Mutating a helical minibinder against a DUF4351 protein

The starting design is a 64-residue minibinder that lays two helices against a DUF4351 domain-containing protein from Methylococcaceae. The interfaces here are generated by a model, and every effect on binding is computed from them, not measured.

Target: MAKIAIDPKDRPRVKAECLRLLVTLRLDPARSRFISGFIDTYLCLRQEELQVFDHLIHTEFLPTEQEQAMELTTSWKEEGIQLGIQQGIEQGIEQGLKQGFHQGEYHALKRLLTRRFQTLPDEVLARIEAAPIEQLEQWLDNTLDAATLEDVFRSH

Starting design: GLSEEELKRKEFLEKAREAFGEAFIEAWKEFRGKESSDESIKKFAKGLIKSALDILDKIEAEFA

Structure prediction before any mutation:
């Protein structure tokens, strides 16, 4: 899902104005939290931008607006922490499985090539280490019937 | 599984999120590439909030 790009210097100010307007409209809590969730989703600020955003709230908002904004931004922080934790777990599991399978295929290919063709050139070692899993599988199959090291890397 | 109320709420949220995302992208295209000012930023923010309220009103009517 593509994020909407806003000039970084404008993002904290846009978010602050959205938040200030939202709290001054005095919507019911459900509508307020729902709309603020959209704003947070599309204006997810980086750490540097958050400092500017916090400064804007504390210097440009009225005290009552600050209290209501603090409640809404606390919801953003909690929801964002939970989403970040879930995304990190999913990415870590996917990356670990991909790396483990690649490592196994690489070692299998290296072992077979070394048994059949003895010393492998450094260029060959670098090539098989960098190759995607699908290509390693093809080269493993080729190693069964190849007459020369060059034949292993011949494409179909 | 989810109750009937939870399913309706989930569908409501998904539809609202999609409609708001489309409105945000269209508003941003109009705002993009112009020099920002306090007035233009406030106008953009006001437009976003009004669009969000209109979207919620329409979707709430559909799910009432």
């Amino acid at each position: 899902m593509a994020k909407i790009a806003i000039d970084p210097k404008d993002r904290p100010r846009v978010k602050a104005e959205c938040l200030r307007l939202l709290v001054t409209l005095r919507l019911d809590p459900a509508r307020s939290r729902f709309i603020s969730g959209f704003i947070d989703t599309y204006l997810c600020l980086r750490q540097e931008e958050l400092q500017v955003f916090d400064h804007l709230i504390h210097t440009e908002f009225l005290p009552t607006e600050q209290e209501q904004a603090m409640e809404l931004t606390t919801s953003w922080k909690e929801e964002g922490i939970q989403l970040g934790i879930q995304q990190g777990i999913e990415q870590g599991i996917e990356q670990g499985l991909k790396q483990g399978f690649h490592q196994g295929e690489y070692h299998a290919l290296k072992r077979l090539l070394t048994r059949r063709f003895q010393t492998l050139p450094d260029e060959v070692l670098a090539r098989i280490e960098a190759a995607p899993i699908e290509q390693l599988e093809q080269w493993l199959d080729n190693t069964l019937d190849a007459a020369t090291l060059e034949d292993v890397f011949r494409s179909h | 599984g989810l109750s009937e109320e939870e399913l309706k709420r989930k569908e409501f949220l998904e539809k609202a999120r999609e409609a708001f995302g489309e409105a945000f992208i269209e508003a941003w295209k109009e705002f993009r590439g112009k020099e920002s000012s306090d007035e233009s930023i406030k106008k953009f923010a006001k437009g976003l909030i009004k669009s969000a309220l209109d979207i919620l009103d329409k979707i709430e009517a559909e799910f009432a």

On the binder's first helix, Phe12, Leu13, Ala16, Arg17 and Phe20 cover target Phe34 and Phe38, while Phe24, Ile25 and Trp28 meet the target's N-terminal loop. The second helix runs along target Val14, Cys18, Leu21 and Ile35, with salt bridges to target Arg13 and Arg31 at either end. Each candidate is built on, and compared with, the best design so far, called the template.

For the R17K, A45D, D57L variant, predicted affinity declines sharply. The model cannot place this binder reliably. Binder Ala45 sits against target Glu17 and Cys18, where aspartate could meet both crowding and repulsion, and leucine cannot replace Asp57's salt bridge to target Arg31.

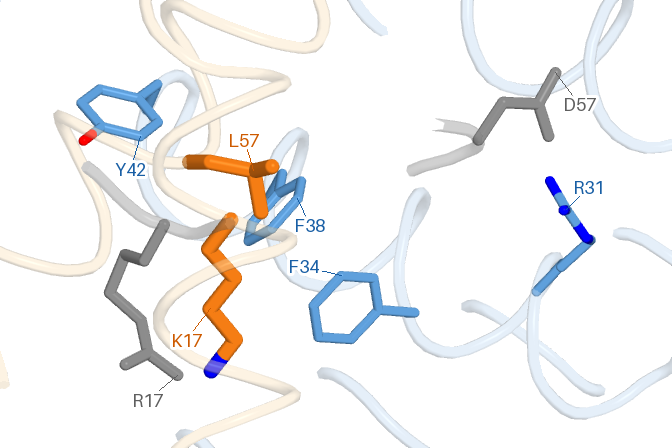
R17K and D57L laid onto the earlier pose near target Arg31, Phe34 and Phe38, with old side chains gray, new ones orange and target residues blue. Dashes in these pictures mark polar contacts in a single prediction; the discussion ignores those that don't recur across predictions.

The expectation is that W28Y leaves binding unchanged. Tyrosine keeps tryptophan's packing on target Ile4, Ala5 and Ile6 and adds a hydrogen bond to the Ala5 backbone. Either ring seems to serve here, and the template keeps Trp28.

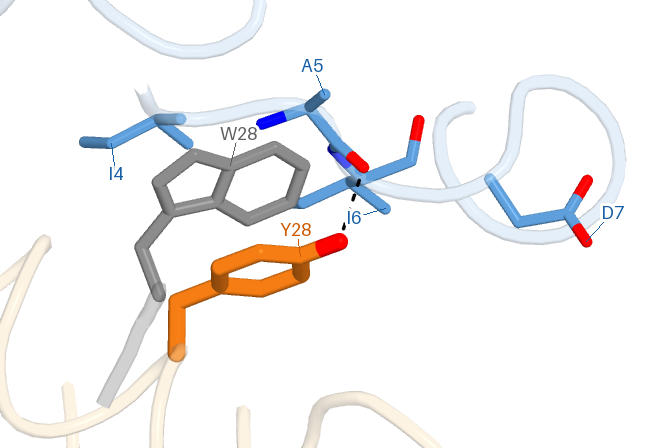
W28Y beside target Ile4, Ala5 and Ile6.

For F24L, I25V and A45Q together, predicted binding is much lower. Again no dependable pose emerges. The first two mutations shrink side chains touching target Ile4, and the third enlarges the alanine facing target Cys18. Both candidates that alter Ala45 suggest limited room there, though neither isolates it.

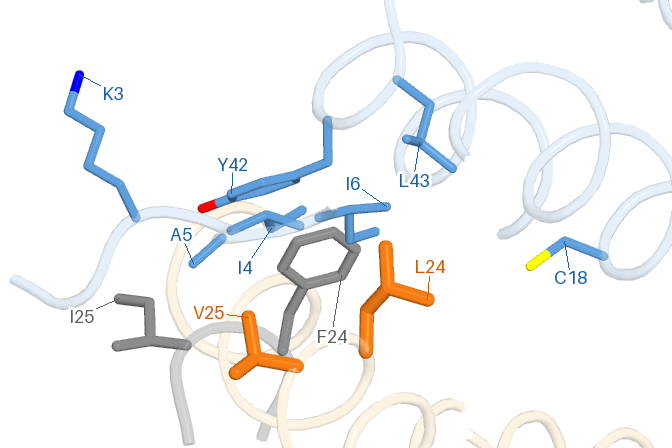
F24L and I25V near target Ile4, Tyr42 and Leu43.

Here is what A16G, F24L and F44L do in the model: they keep affinity about the same. Gly16 gives up target Phe34, Leu24 holds only target Tyr42, and Leu44 still reaches target Val14. New contacts, including binder Leu48 on target Cys18, may compensate. F24L is therefore tolerable in this company.

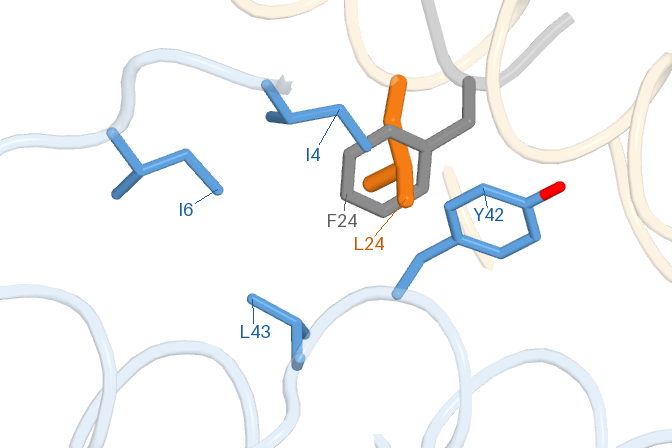
F24L near target Ile4, Tyr42 and Leu43.

In the G21H, L48T, E60Q variant, predicted recognition of the target roughly equals the template's. His21 packs against and hydrogen bonds to target Tyr42, which glycine only grazed. Thr48 loses a faint touch on target Cys18, and Gln60 loses the salt bridge to target Arg31. Gains and losses may cancel.

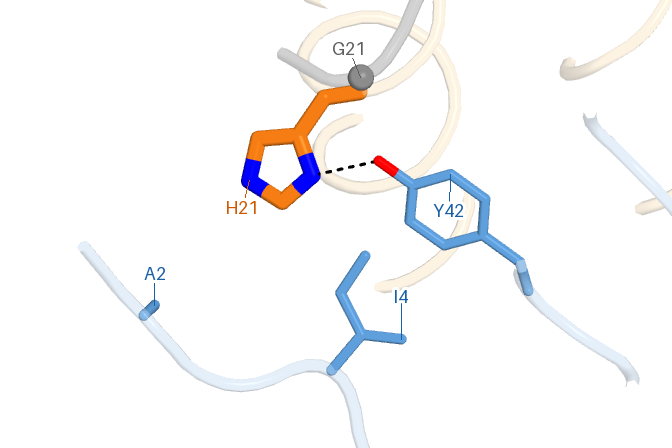
G21H beside target Tyr42.

The predicted consequence of K42H is preserved binding. Lysine rested on target Glu17; histidine also hydrogen bonds to it and reaches target Leu21, while binder Ile49 leaves Leu21. The starting design remains the template.

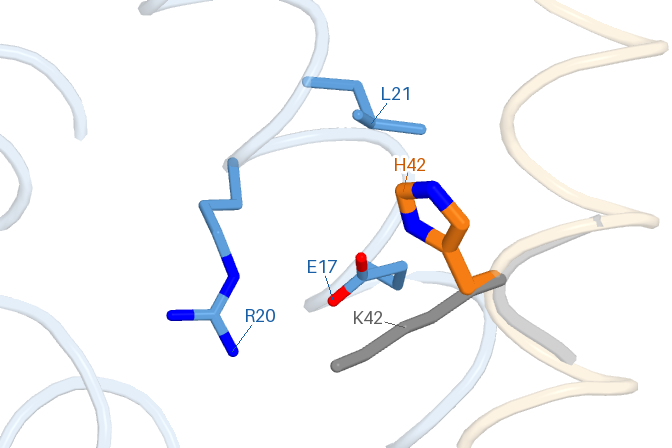
K42H with target Glu17 and Leu21.

For the E26K variant, predicted affinity improves. Neither side chain at this first-helix position holds a lasting target contact. The pose shifts and binder Trp28 leaves target Ala5, but the contacts do not explain the gain. E26K enters the template.

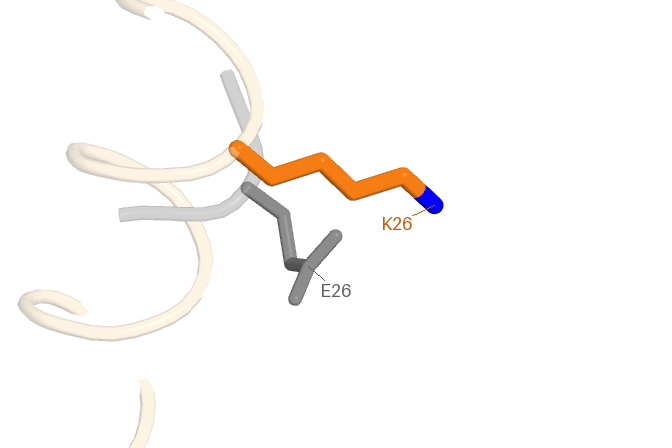
E26K, with no target residue close enough to draw.

The forecast is that E22F, W28Y and K50L together weaken binding. Binder positions 22 and 50 stay clear of the target, while Tyr28 hydrogen bonds to the backbone of target Lys3 and Ala5. The pose shifts, separating binder Phe24 from target Leu43 and binder Ala52 from target Ile35, which may outweigh the new bonds.

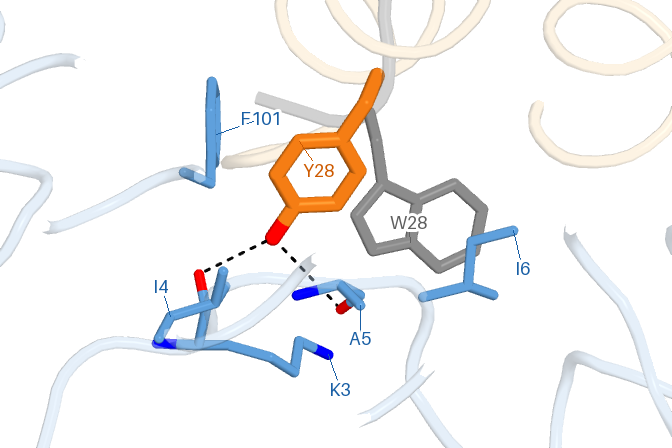
W28Y near target Lys3, Ile4 and Ala5, with the old binder laid onto the new pose.

For F12S, R17Q and D57E, computed binding is steady. Ser12 loses target Phe34 and Glu57 loses target Arg31, which binder Leu56 now touches in a shifted pose. Gln17 keeps the hydrogen bond to target Tyr42 seen with arginine, understandably, since it uses the binder's backbone. The template stands.

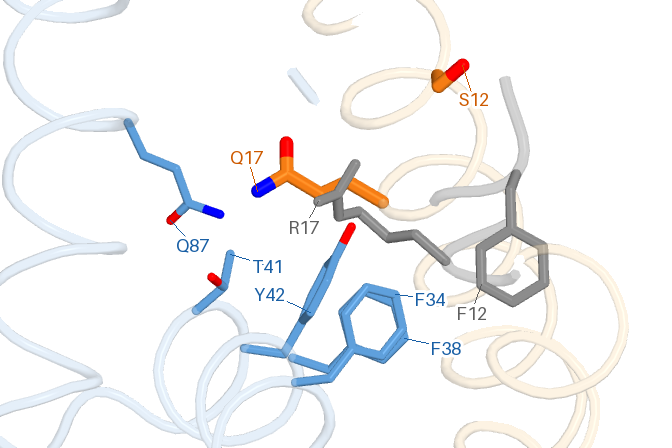
R17Q and F12S near target Phe34, Phe38 and Tyr42.

Here is what L13N, R17G and F20M do in the model: they raise affinity greatly. Asn13 retains leucine's contact with target Phe34, adds Ile81 and Ile85, and hydrogen bonds to the target backbone at Gly80, Ile81 and Leu83. Gly17 loses the bond to target Tyr42 and lies lightly against target Ile85, Gly88 and Ile89. Met20 covers target Phe34 and Phe38, where phenylalanine covered Phe38 and Tyr42.

In the shifted pose, the first helix engages a glycine-rich target segment, with binder Glu6 and Lys10 reaching Leu83. Plausibly, removing arginine makes room and asparagine's amide secures exposed backbone, but no mutation can be credited alone. All three enter the template.

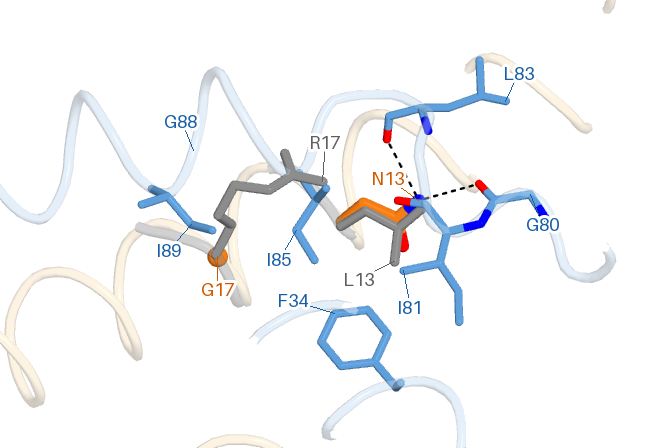
L13N and R17G near target Phe34, Gly80, Ile81 and Ile85, with the old binder laid onto the new pose.

In the E18I, E22F, W28Y variant, predicted recognition is far poorer than in the template. Ile18 keeps a backbone bond to target Gly88 but loses Gln91, and Phe22 forfeits glutamate's hydrogen bond to target Gln99. Trp28 now sits among target Ile6, Arg11, Val14, Tyr42 and Leu43, and of these tyrosine keeps only Ile6, turning to the N-terminal loop.

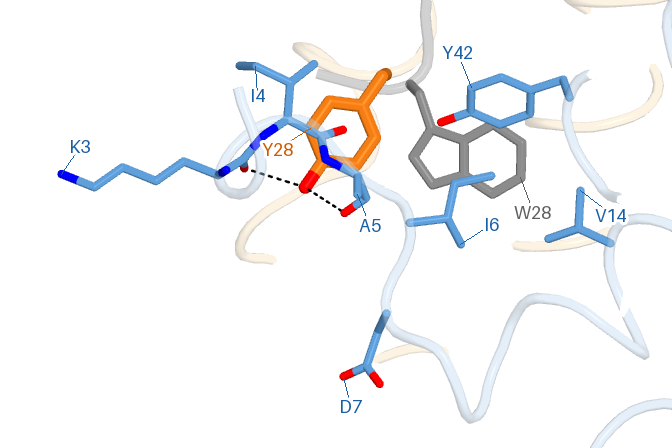
W28Y with target Ile4, Ala5, Ile6, Val14 and Tyr42.

The predicted consequence of E18I alone is weakened binding. Glu18 packs on target Gly88 and Gln91 and bonds backbone to backbone with Gly88, whereas isoleucine here touches only target Gly92. Binder Glu22 also loses its bond to target Gln99. A branched, nonpolar side chain may fit this close helix pairing poorly.

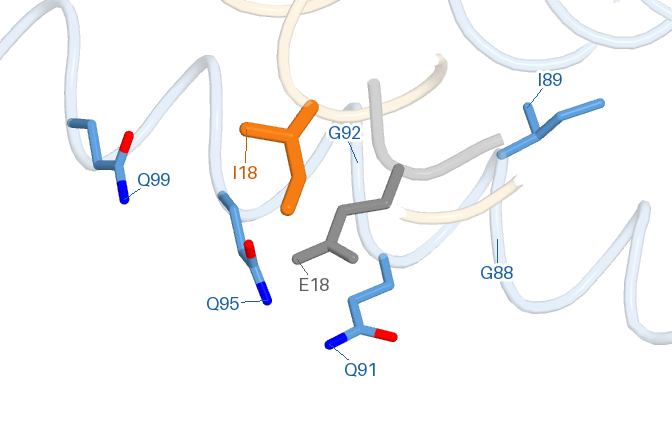
E18I near target Gly88, Gln91 and Gly92.

For the E22F variant, predicted affinity declines. The ring spreads over target Gly92, Gln95, Gly96 and Gln99 but cannot make glutamate's hydrogen bond to Gln99. Binder Asn13 also loses its bond to target Gly80. Extra packing apparently does not repay these polar contacts.

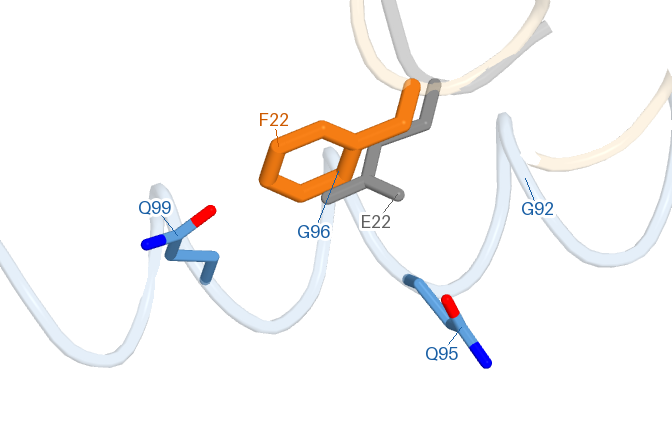
E22F against target Gly92, Gln95, Gly96 and Gln99.

The expectation is that L48I weakens binding greatly. Leucine, on the second helix, packs on target Cys18, while isoleucine only brushes Cys18 and Phe38. Distant contacts with target Leu83, Gly84 and Gln99 also go. Branching nearer the backbone may disturb how the binder seats. Threonine passed here earlier, but with other mutations and when Leu48 hardly met the target.

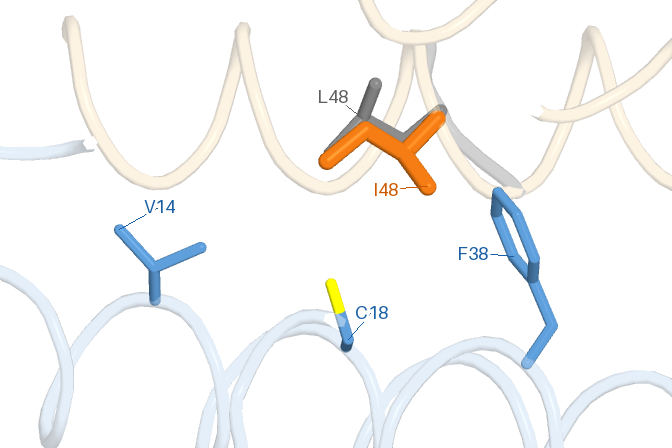
L48I near target Val14, Cys18 and Phe38.

For F24Y, I41P and K46F, predicted binding is much lower. Tyr24 keeps target Tyr42 but loses Phe38, Pro41 loses target Asp10, and Phe46 only skims target Leu21, as lysine did. Proline could distort the second helix and the tyrosine hydroxyl may be awkward to bury, but their effects cannot be separated.

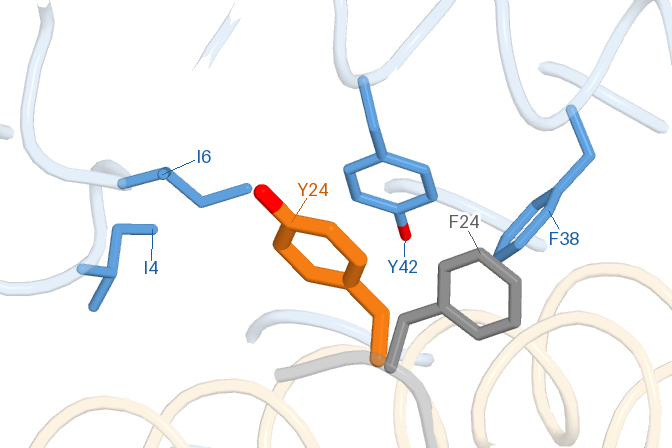
F24Y near target Phe38 and Tyr42.

Here is what W28Y alone does to this template: it lowers predicted affinity sharply. Tyrosine hydrogen bonds to the backbone of target Ala2 and Ala5 but abandons target Arg11, Val14, Tyr42 and Leu43. The same mutation was neutral when tryptophan touched only the loop, so the larger ring probably matters once it occupies this pocket.

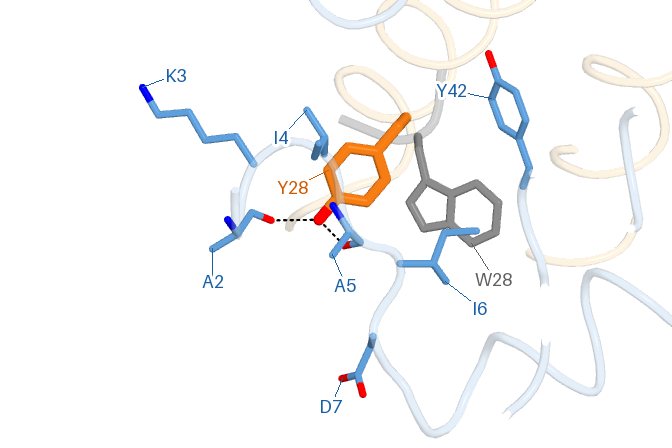
W28Y with target Ala2, Ala5, Ile6 and Tyr42.

In the I49V variant, predicted recognition is poorer than in the template. Valine keeps target Cys18 and Leu21 but, being a carbon smaller, no longer reaches Leu22, likely leaving this hydrophobic patch underfilled.

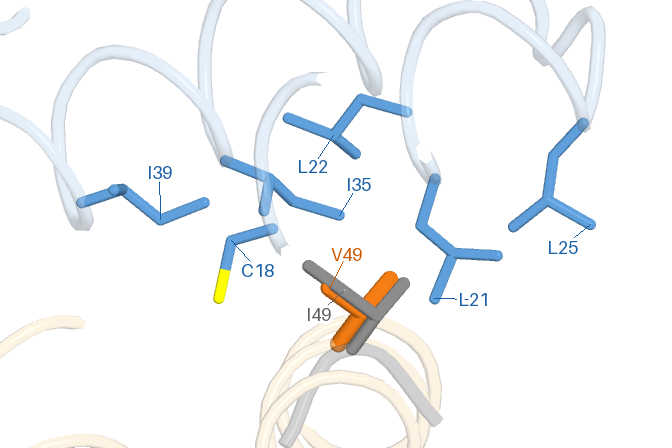
I49V near target Cys18, Leu21 and Leu22.

The best design overall carries L13N, R17G, F20M and E26K. It is predicted to bind far better than the start, through a confidently modelled interface.

Final design: GLSEEELKRKEFNEKAGEAMGEAFIKAWKEFRGKESSDESIKKFAKGLIKSALDILDKIEAEFA

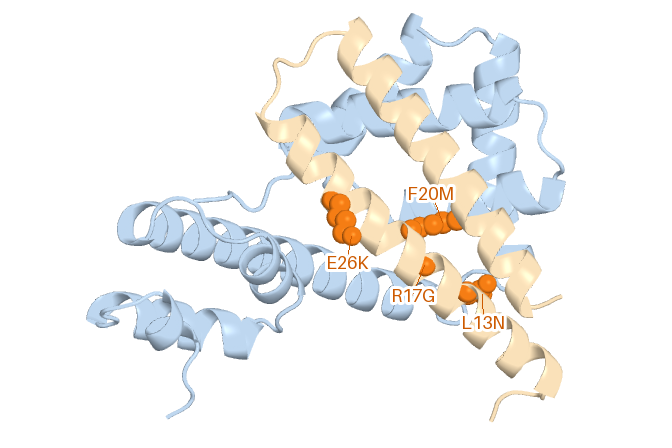
The final complex, with the target pale blue, the binder pale orange and side chains that differ from the start as orange spheres.

The predictions favor a binder that grips both the target's hydrophobic face and its glycine-rich segment. On that face, they favor tryptophan at binder position 28 for the pocket around target Val14 and Tyr42, leucine at 48 against target Cys18, and isoleucine at 49 to reach target Leu22. Along the segment, they favor Asn13, Gly17 and Met20 as a set, offering an amide for the target backbone, clearance for its helix and flexible packing on target Phe34 and Phe38. Binder Glu18 and Glu22 suit the neighboring target glutamines, and binder Lys26 hydrogen bonds to target Gln99 in the final pose. The salt bridges to target Arg31 appear more negotiable.

The predictions argue against the hydrophobic replacements tried at binder positions 18 and 22, and against trimming or reshaping the side chains at 28, 48 and 49, even when a new hydrogen bond results. More tentatively, they favor keeping binder Ala45 small and proline out of the second helix.